The target is a MoaD/ThiS family protein from Eubacteriales.

Target sequence: MMIMVKVPASLSHLTGGKKTIACAGGNIAACLDSLETQFPGIKEKLCDEKGEAFGFINVFVNGENVRYLQGMDTPLREGDEVTIIPAIAGG

Starting nanobody, numbered sequentially along the chain: QVQLVESGGGLVQAGGSLRLSCVVSGSVPSDYVIGWYRQAPGKQRELVAAIESDGDTFYVDSVKGRFTISKDNAKKTVYLQMNSLKPEDTADYFCNPGSLYDPDYSVWGQGTQVTVSS

Predicted starting complex, target first:
């Protein structure tokens, strides 16, 4: 299963300059683990030690914020696009 | 210090268009993400569209194909072109930068009100 993950420009130095990374995983948590396996150190920029995304990190699946879905357990399907955007932790 | 000033809102009938402007002054981190956010009454502020320093863009699903974010570096301005407006687009609209370097860097302006009548 291939999930395309778009990382923010501020982390491209950890991915060797790549903005879009092909990852595996049946949900967001697994997808981020796949990303970490390929680029060690990237997950600590995105998630706390409990595996939850930091408040200033937004994760979208096909343009929908996972905070309105199932969070890190949000299921993924072949061809889904995950976008990671540093944005202001909202009210 | 960064300041962002929104303008361009107004009252428009459904199906109409508006272009919002966000004038940026001060220093912006080189890794910035400028986002347009909206907040309807009684709802939380939500990201609508974003543009990165390299020009890469993002849109939430509900506005994809109708809204276009762009920038003019010479004018230090970020735009949100809103086409095919719907009553559910009614909200206060705000622009703000995001950065991994300063995750608490958040100074909201007054915003610009968009009202879409049926």
């Amino acid at each position: 299963m291939m999930i395309m993950v778009k990382v923010p420009a501020s982390l491209s130095h950890l991915t060797g300059g790549k903005k879009t990374i092909a990852c595996a995983g049946g949900n967001i948590a697994a997808c981020l683990d796949s990303l970490e396996t390929q680029f060690p150190g990237i997950k600590e920029k995105l998630c706390d030690e409990k595996g939850e995304a930091f408040g200033f990190i937004n994760v979208f699946v096909n343009g929908e914020n996972v905070r309105y879905l199932q969070g890190m357990d949000t299921p993924l399907r072949e061809g889904d696009e995950v976008t990671i955007i540093p944005a202001i932790a909202g009210g | 210090q960064v300041q962002l000033v929104e303008s361009g809102g107004g009252l428009v009938q459904a199906g109409g268009s508006l272009r919002l402007s966000c004038v940026v002054s001060g220093s912006v981190p080189s890794d910035y993400v400028i986002g347009w956010y909206r907040q309807a009454p009684g709802k939380q502020r939500e990201l609508v569209a974003a543009i990165e320093s390299d020009g890469d863009t993002f849109y939430v699903d509900s506005v994809k194909g109708r809204f276009t974010i762009s920038k003019d570096n010479a004018k230090k301005t970020v735009y949100l072109q809103m086409n095919s407006l719907k009553p559910e687009d009614t909200a206060d609209y705000f622009c703000n930068p995001g950065s991994l370097y300063d995750p608490d860097y958040s100074v909201w302006g007054q915003g610009t009100q968009v009202t879409v009548s049926s």

All structures and effects on binding described here are computed, and none has been checked by experiment.

The first candidate puts glycine in place of Phe58 and arginine in place of Ser106, and ranks far lower than its parent, the starting nanobody. The CDR2 ring of Phe58 lies against target Phe60, Gly63, Thr83 and Ile85, while Ser106 only grazes target Ile88. Losing the ring is the likelier cause, though the mutant cannot be placed reliably.

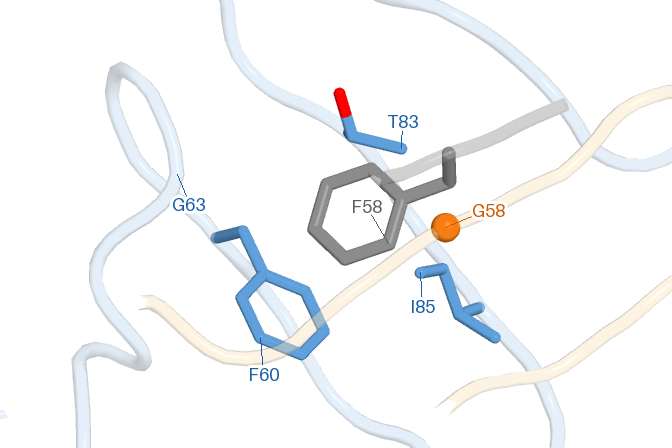
Glycine in place of Phe58, with the old side chain gray, the new residue orange, and target Phe60, Gly63, Thr83 and Ile85 blue. Dashes in these pictures mark polar contacts in a single prediction; only those that persist from model to model count as bonds in the text.

With methionine in place of both Glu52 and Ser106, the nanobody is predicted to bind worse. Glu52 hydrogen-bonds to the backbone of target Ala9 and forms a salt bridge with target Lys19. Met52 does neither and merely brushes target Ile85, while Met106 skims target Ala89 and Gly91.

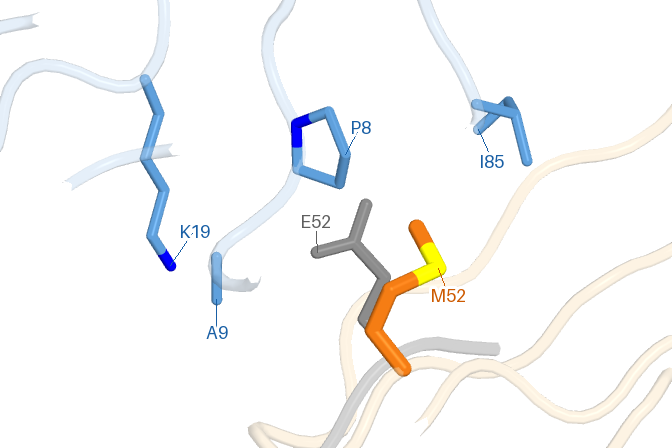
Methionine in place of Glu52, beside target Pro8, Ala9, Lys19 and Ile85.

Tryptophan in place of Ser99, with phenylalanine in place of Leu100, underperforms in silico. Trp99 stays marginal to the interface. Phe100 keeps leucine's contacts with target Ser10, Leu11 and Pro86 and adds Lys45, Leu46 and Ile57, so wider contact from CDR3 is not enough to improve a design.

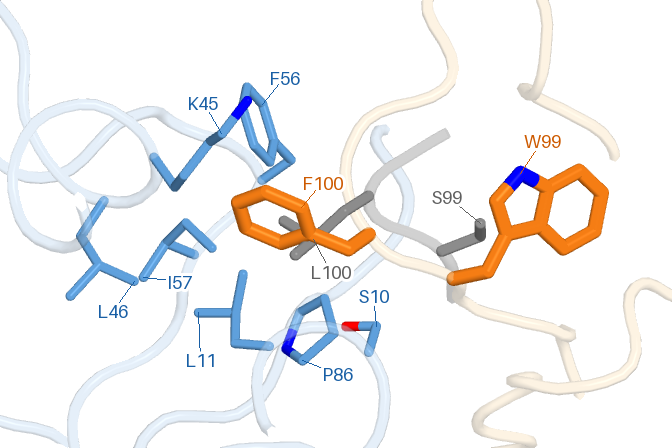
Phenylalanine in place of Leu100 and tryptophan in place of Ser99, near target Ser10, Leu11, Ile57 and Pro86.

Leucine in place of Asn96 and glutamate in place of Gly98 are together disfavored by the calculation. Position 96 still rests on target Ile88, and Glu98 presses on target Pro86 and Ala87, which glycine hardly reaches. A charge against these nonpolar residues may be costly.

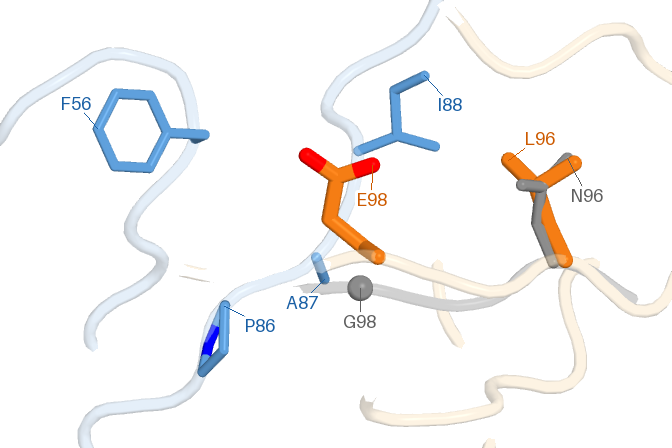
Glutamate in place of Gly98 and leucine in place of Asn96, with target Phe56, Pro86, Ala87 and Ile88.

A candidate with aspartate in place of Glu52 and leucine in place of Asp104 ranks lower. Position 104 has no lasting target contact either way. Asp52 keeps the charge but loses the bonds to target Ala9 and Lys19, suggesting that glutamate's reach matters. Binder Asn96 also leaves target Ile88.

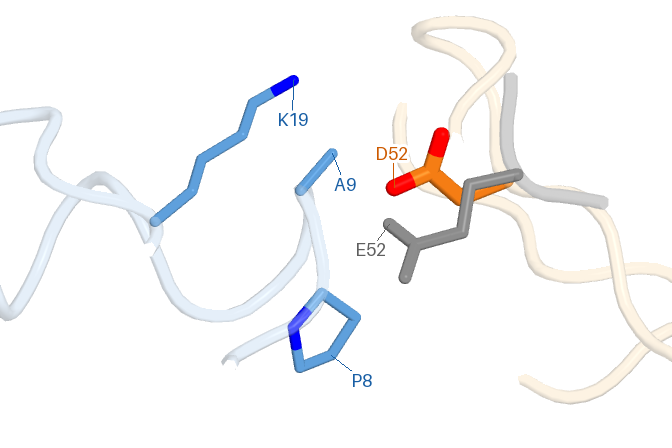
Aspartate in place of Glu52, near target Pro8, Ala9 and Lys19.

Threonine in place of Asn96, combined with serine in place of Leu100, is predicted to be deleterious. Thr96 still meets target Ile88, but Ser100 gives up target Ser10 and Leu11, keeping only Pro86. A small polar side chain probably covers this patch poorly.

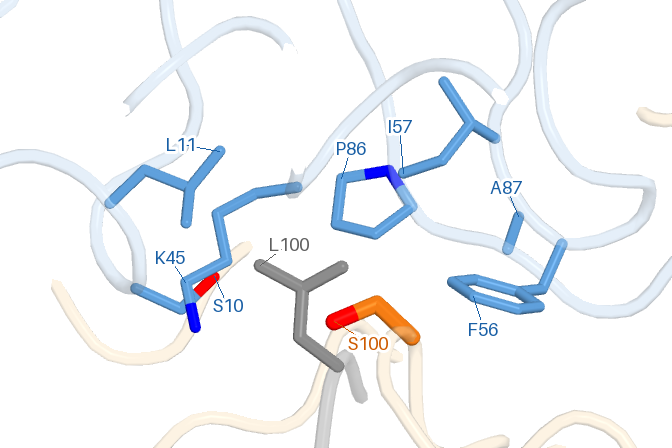
Serine in place of Leu100, with target residues including Ser10, Leu11 and Pro86.

Putting tyrosine in place of Phe58 and glutamine in place of Asn96 is strongly disfavored. Both mutations enlarge residues already in contact, one with the patch around target Phe60 and the other with target Ile88. Crowding is plausible, but no dependable model of the complex shows it.

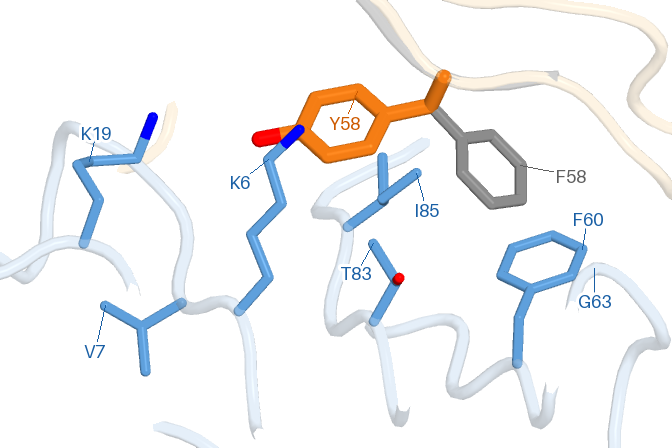
Tyrosine in place of Phe58, overlaid on the parent's pose by target Phe60, Gly63, Thr83 and Ile85.

With isoleucine in place of Asp54 and aspartate in place of Gly98, predicted binding is far worse. The pair removes a salt bridge to target Lys19 and introduces a charge where the parent faces target Pro86 and Ala87. Either could hurt, and the new binding geometry is uncertain.

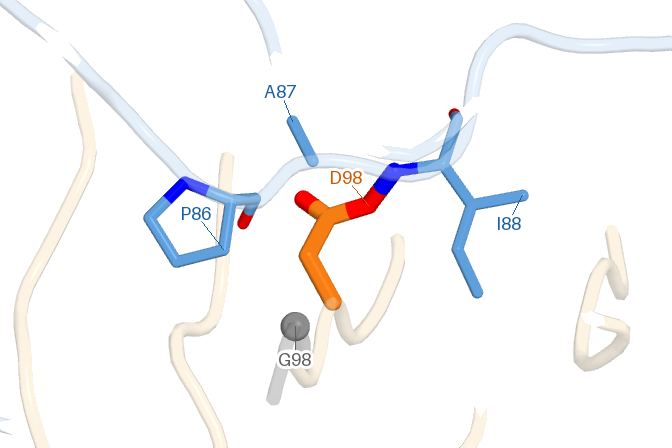
Aspartate in place of Gly98, with target Pro86, Ala87 and Ile88.

Isoleucine in place of Pro97, plus aspartate in place of Leu100, ranks far lower. Pro97 scarcely meets target Ile88 but may shape CDR3, and aspartate seems ill suited to leucine's seat on target Leu11 and Pro86. The mutant has no trustworthy pose to test either idea.

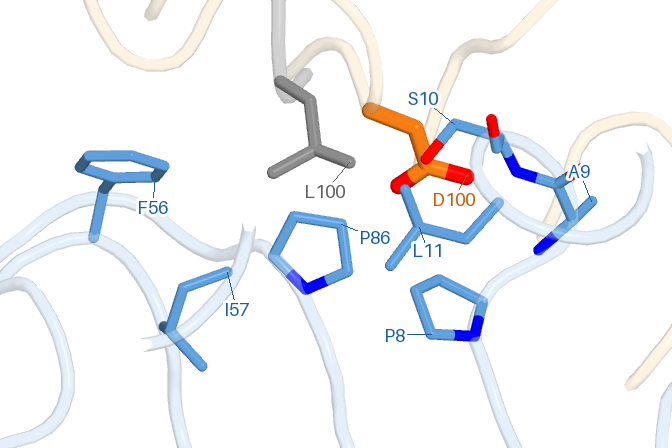
Aspartate in place of Leu100, overlaid on the parent's pose near target Ser10, Leu11 and Pro86.

Asparagine in place of Asp54 and tyrosine in place of Phe58 underperform by a wide margin in silico. One mutation neutralizes a partner of target Lys19, and the other adds a hydroxyl to the ring on target Phe60 and Ile85. The resulting contacts are again unresolved.

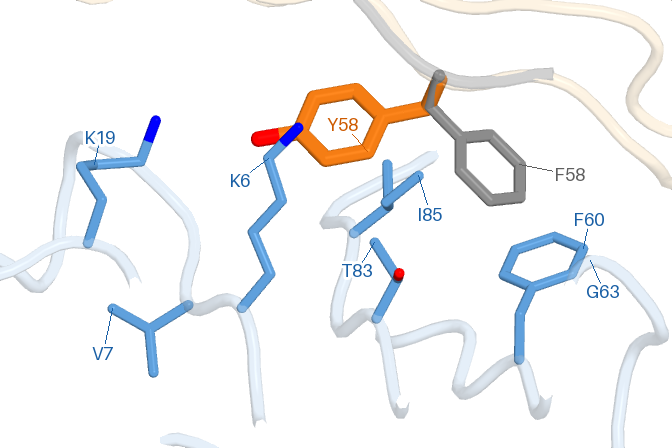
Tyrosine in place of Phe58, superposed on the parent's pose with target Lys6, Lys19, Phe60 and Ile85.

Threonine in place of Gly98, with asparagine in place of Pro103, is predicted to bind better. Thr98 settles on target Pro86 and Ala87, and binder Val33 gains target Ile85, while Asn103 lacks proline's contact with target Phe56. A compact, uncharged side chain may fill space that glycine leaves empty, although the two effects cannot be separated. This candidate becomes the parent.

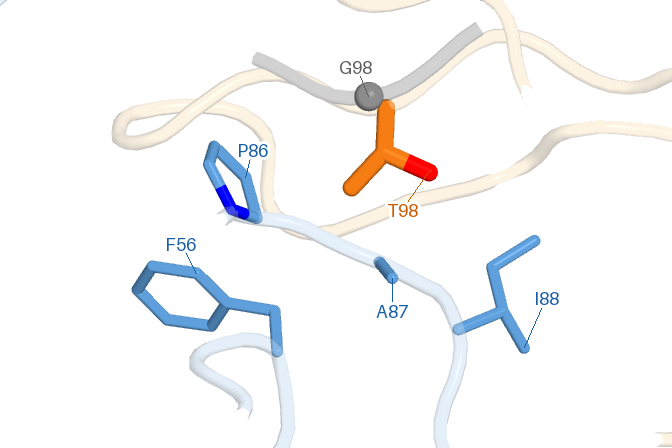
Threonine in place of Gly98, with target Phe56, Pro86, Ala87 and Ile88.

On this parent, isoleucine in place of Glu52 and phenylalanine in place of Asn96 rank lower. Ile52 meets target Pro8 and bonds to target Ala9 through its backbone, but has no polar side chain to offer. Phe96 stays on target Ile88 while binder Tyr37 stops packing there, and several other contacts shift, leaving the cause unclear.

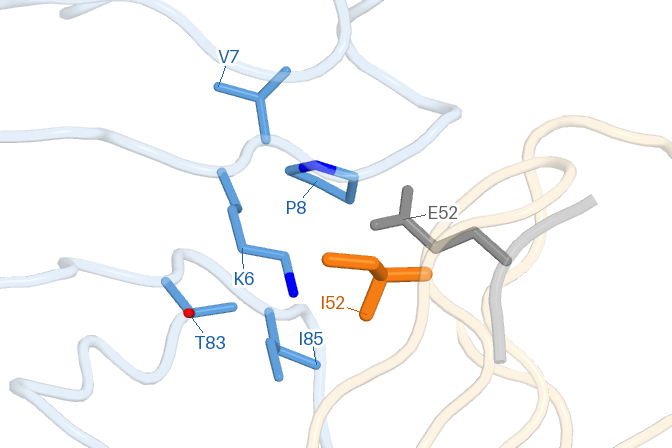
Isoleucine in place of Glu52, with the parent overlaid on the new pose near target Lys6, Pro8 and Ile85.

Valine in place of Asp56, alongside histidine in place of Tyr101, is predicted to be deleterious. The salt bridges to target Lys6 and Lys19 disappear, as does binder Thr57's backbone hydrogen bond to that Lys6. These losses probably outweigh that of Tyr101's faint contacts with target Ser10, Leu11 and His13.

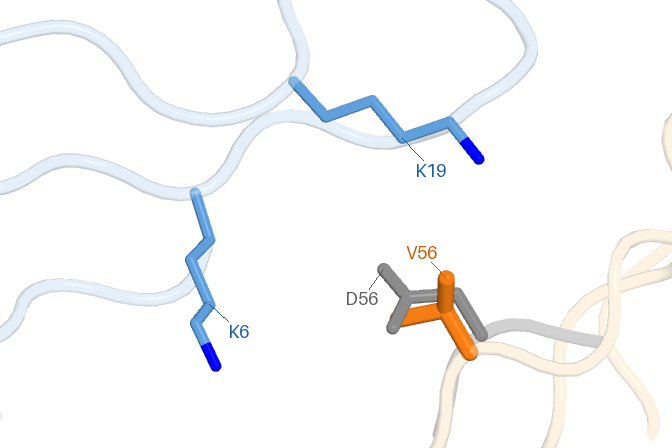
Valine in place of Asp56, beside target Lys6 and Lys19.

With leucine in place of Thr98 and glutamate in place of Asp102, the candidate ranks far below the parent. Position 102 remains off the interface. Leu98 adds target Phe56 and Ile88 to threonine's contacts, and may be bulkier than this spot comfortably allows.

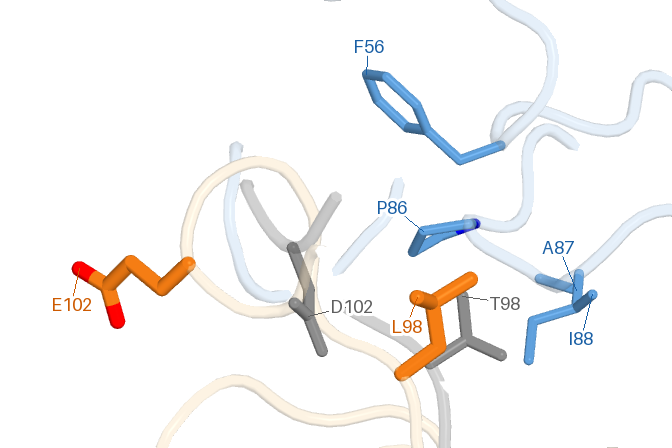
Leucine in place of Thr98 and glutamate in place of Asp102, with target Phe56, Pro86, Ala87 and Ile88.

Asparagine in place of Asp56 and proline in place of Tyr101 are predicted to make binding much worse. Pro101 gains target Phe56, but Asn56 engages neither target lysine, and binder Thr57 again loses its hydrogen bond. Since asparagine matches aspartate in size, charge looks important. Lost packing by binder Val33 and Leu100 may contribute too.

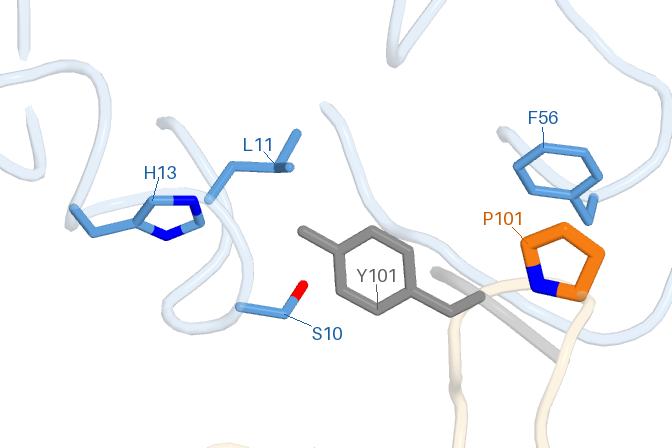
Proline in place of Tyr101, near target Ser10, Leu11, His13 and Phe56.

Leucine in place of Tyr59, paired with proline in place of Leu100, outperforms the parent in silico. Leu59 gives up a glancing contact with target Gly63. Pro100 keeps target Pro86 and trades Leu11 and Ile57 for Ser10, while binder Glu52, Phe58 and Tyr101 gain packing on target Ile85, Gly63 and Ser10, respectively. Proline may steady the loop while staying nonpolar, though neither mutation is tested alone. Both are carried forward.

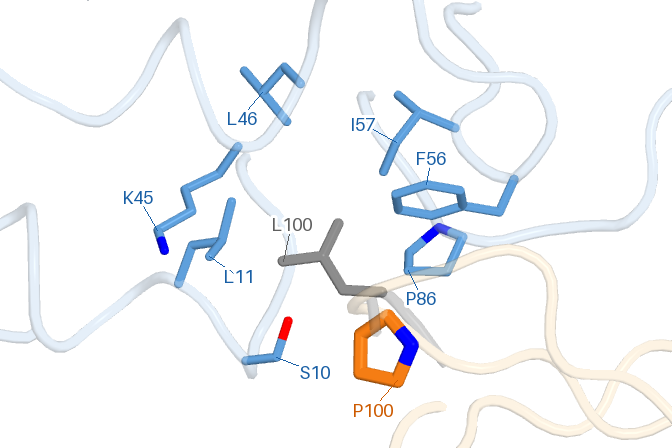
Proline in place of Leu100, with target residues including Ser10, Leu11, Ile57 and Pro86.

Valine in place of Ala50, with tyrosine in place of Phe58, is strongly disfavored against the new parent. Val50 sits more firmly on target Ile85, but binder Glu52 loses that contact, Tyr58 lets go of target Gly63, and binder Asp56 and Thr57 lose their bonds to target Lys6. Every candidate with Tyr58 ranks far lower, which casts suspicion on the hydroxyl.

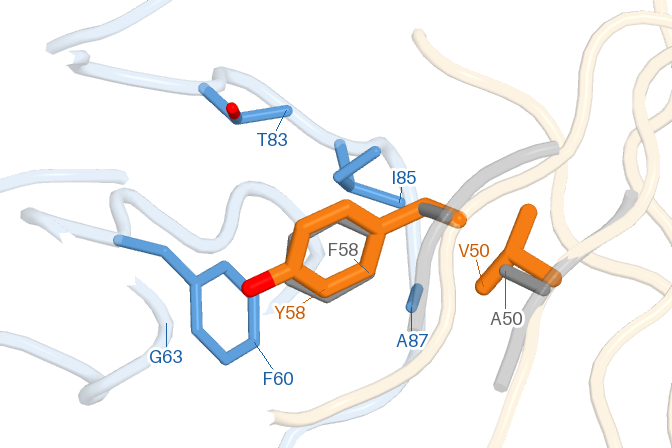
Tyrosine in place of Phe58 and valine in place of Ala50, by target Phe60, Gly63, Thr83 and Ile85.

The best design overall has leucine in place of Tyr59, threonine in place of Gly98, proline in place of Leu100 and asparagine in place of Pro103. It ranks far higher than the start. In its confidently modeled interface, Asn103 hydrogen-bonds to the backbone of target Phe56.

Final sequence: QVQLVESGGGLVQAGGSLRLSCVVSGSVPSDYVIGWYRQAPGKQRELVAAIESDGDTFLVDSVKGRFTISKDNAKKTVYLQMNSLKPEDTADYFCNPTSPYDNDYSVWGQGTQVTVSS

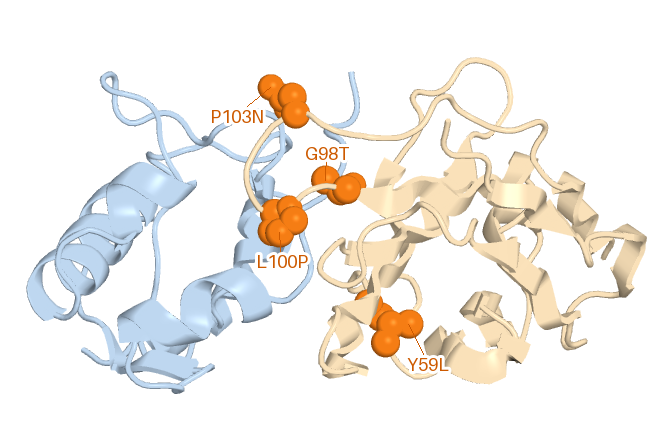
The final complex, with the target pale blue, the binder pale orange and the mutated side chains as orange spheres.

The predictions favor a binder whose CDR2 keeps Phe58 on the patch around target Phe60 and Ile85, with acidic Glu52, Asp54 and Asp56 facing target Lys6, Ala9 and Lys19. In CDR3 they favor compact, uncharged residues along target Pro86 to Ile88, namely Asn96, Thr98 and Pro100. Binder Val33 and framework Tyr37, Gln44, Leu47, Val60, Asp61 and Trp108 also contact the target, but are never varied.

Because all mutations come in pairs, preferences at single positions are inferences. The calculations point away from removing the ring at binder position 58 or giving it a hydroxyl, neutralizing the CDR2 acids, shortening Glu52, placing an acid or a bulky group at 98, and making position 100 polar or aromatic.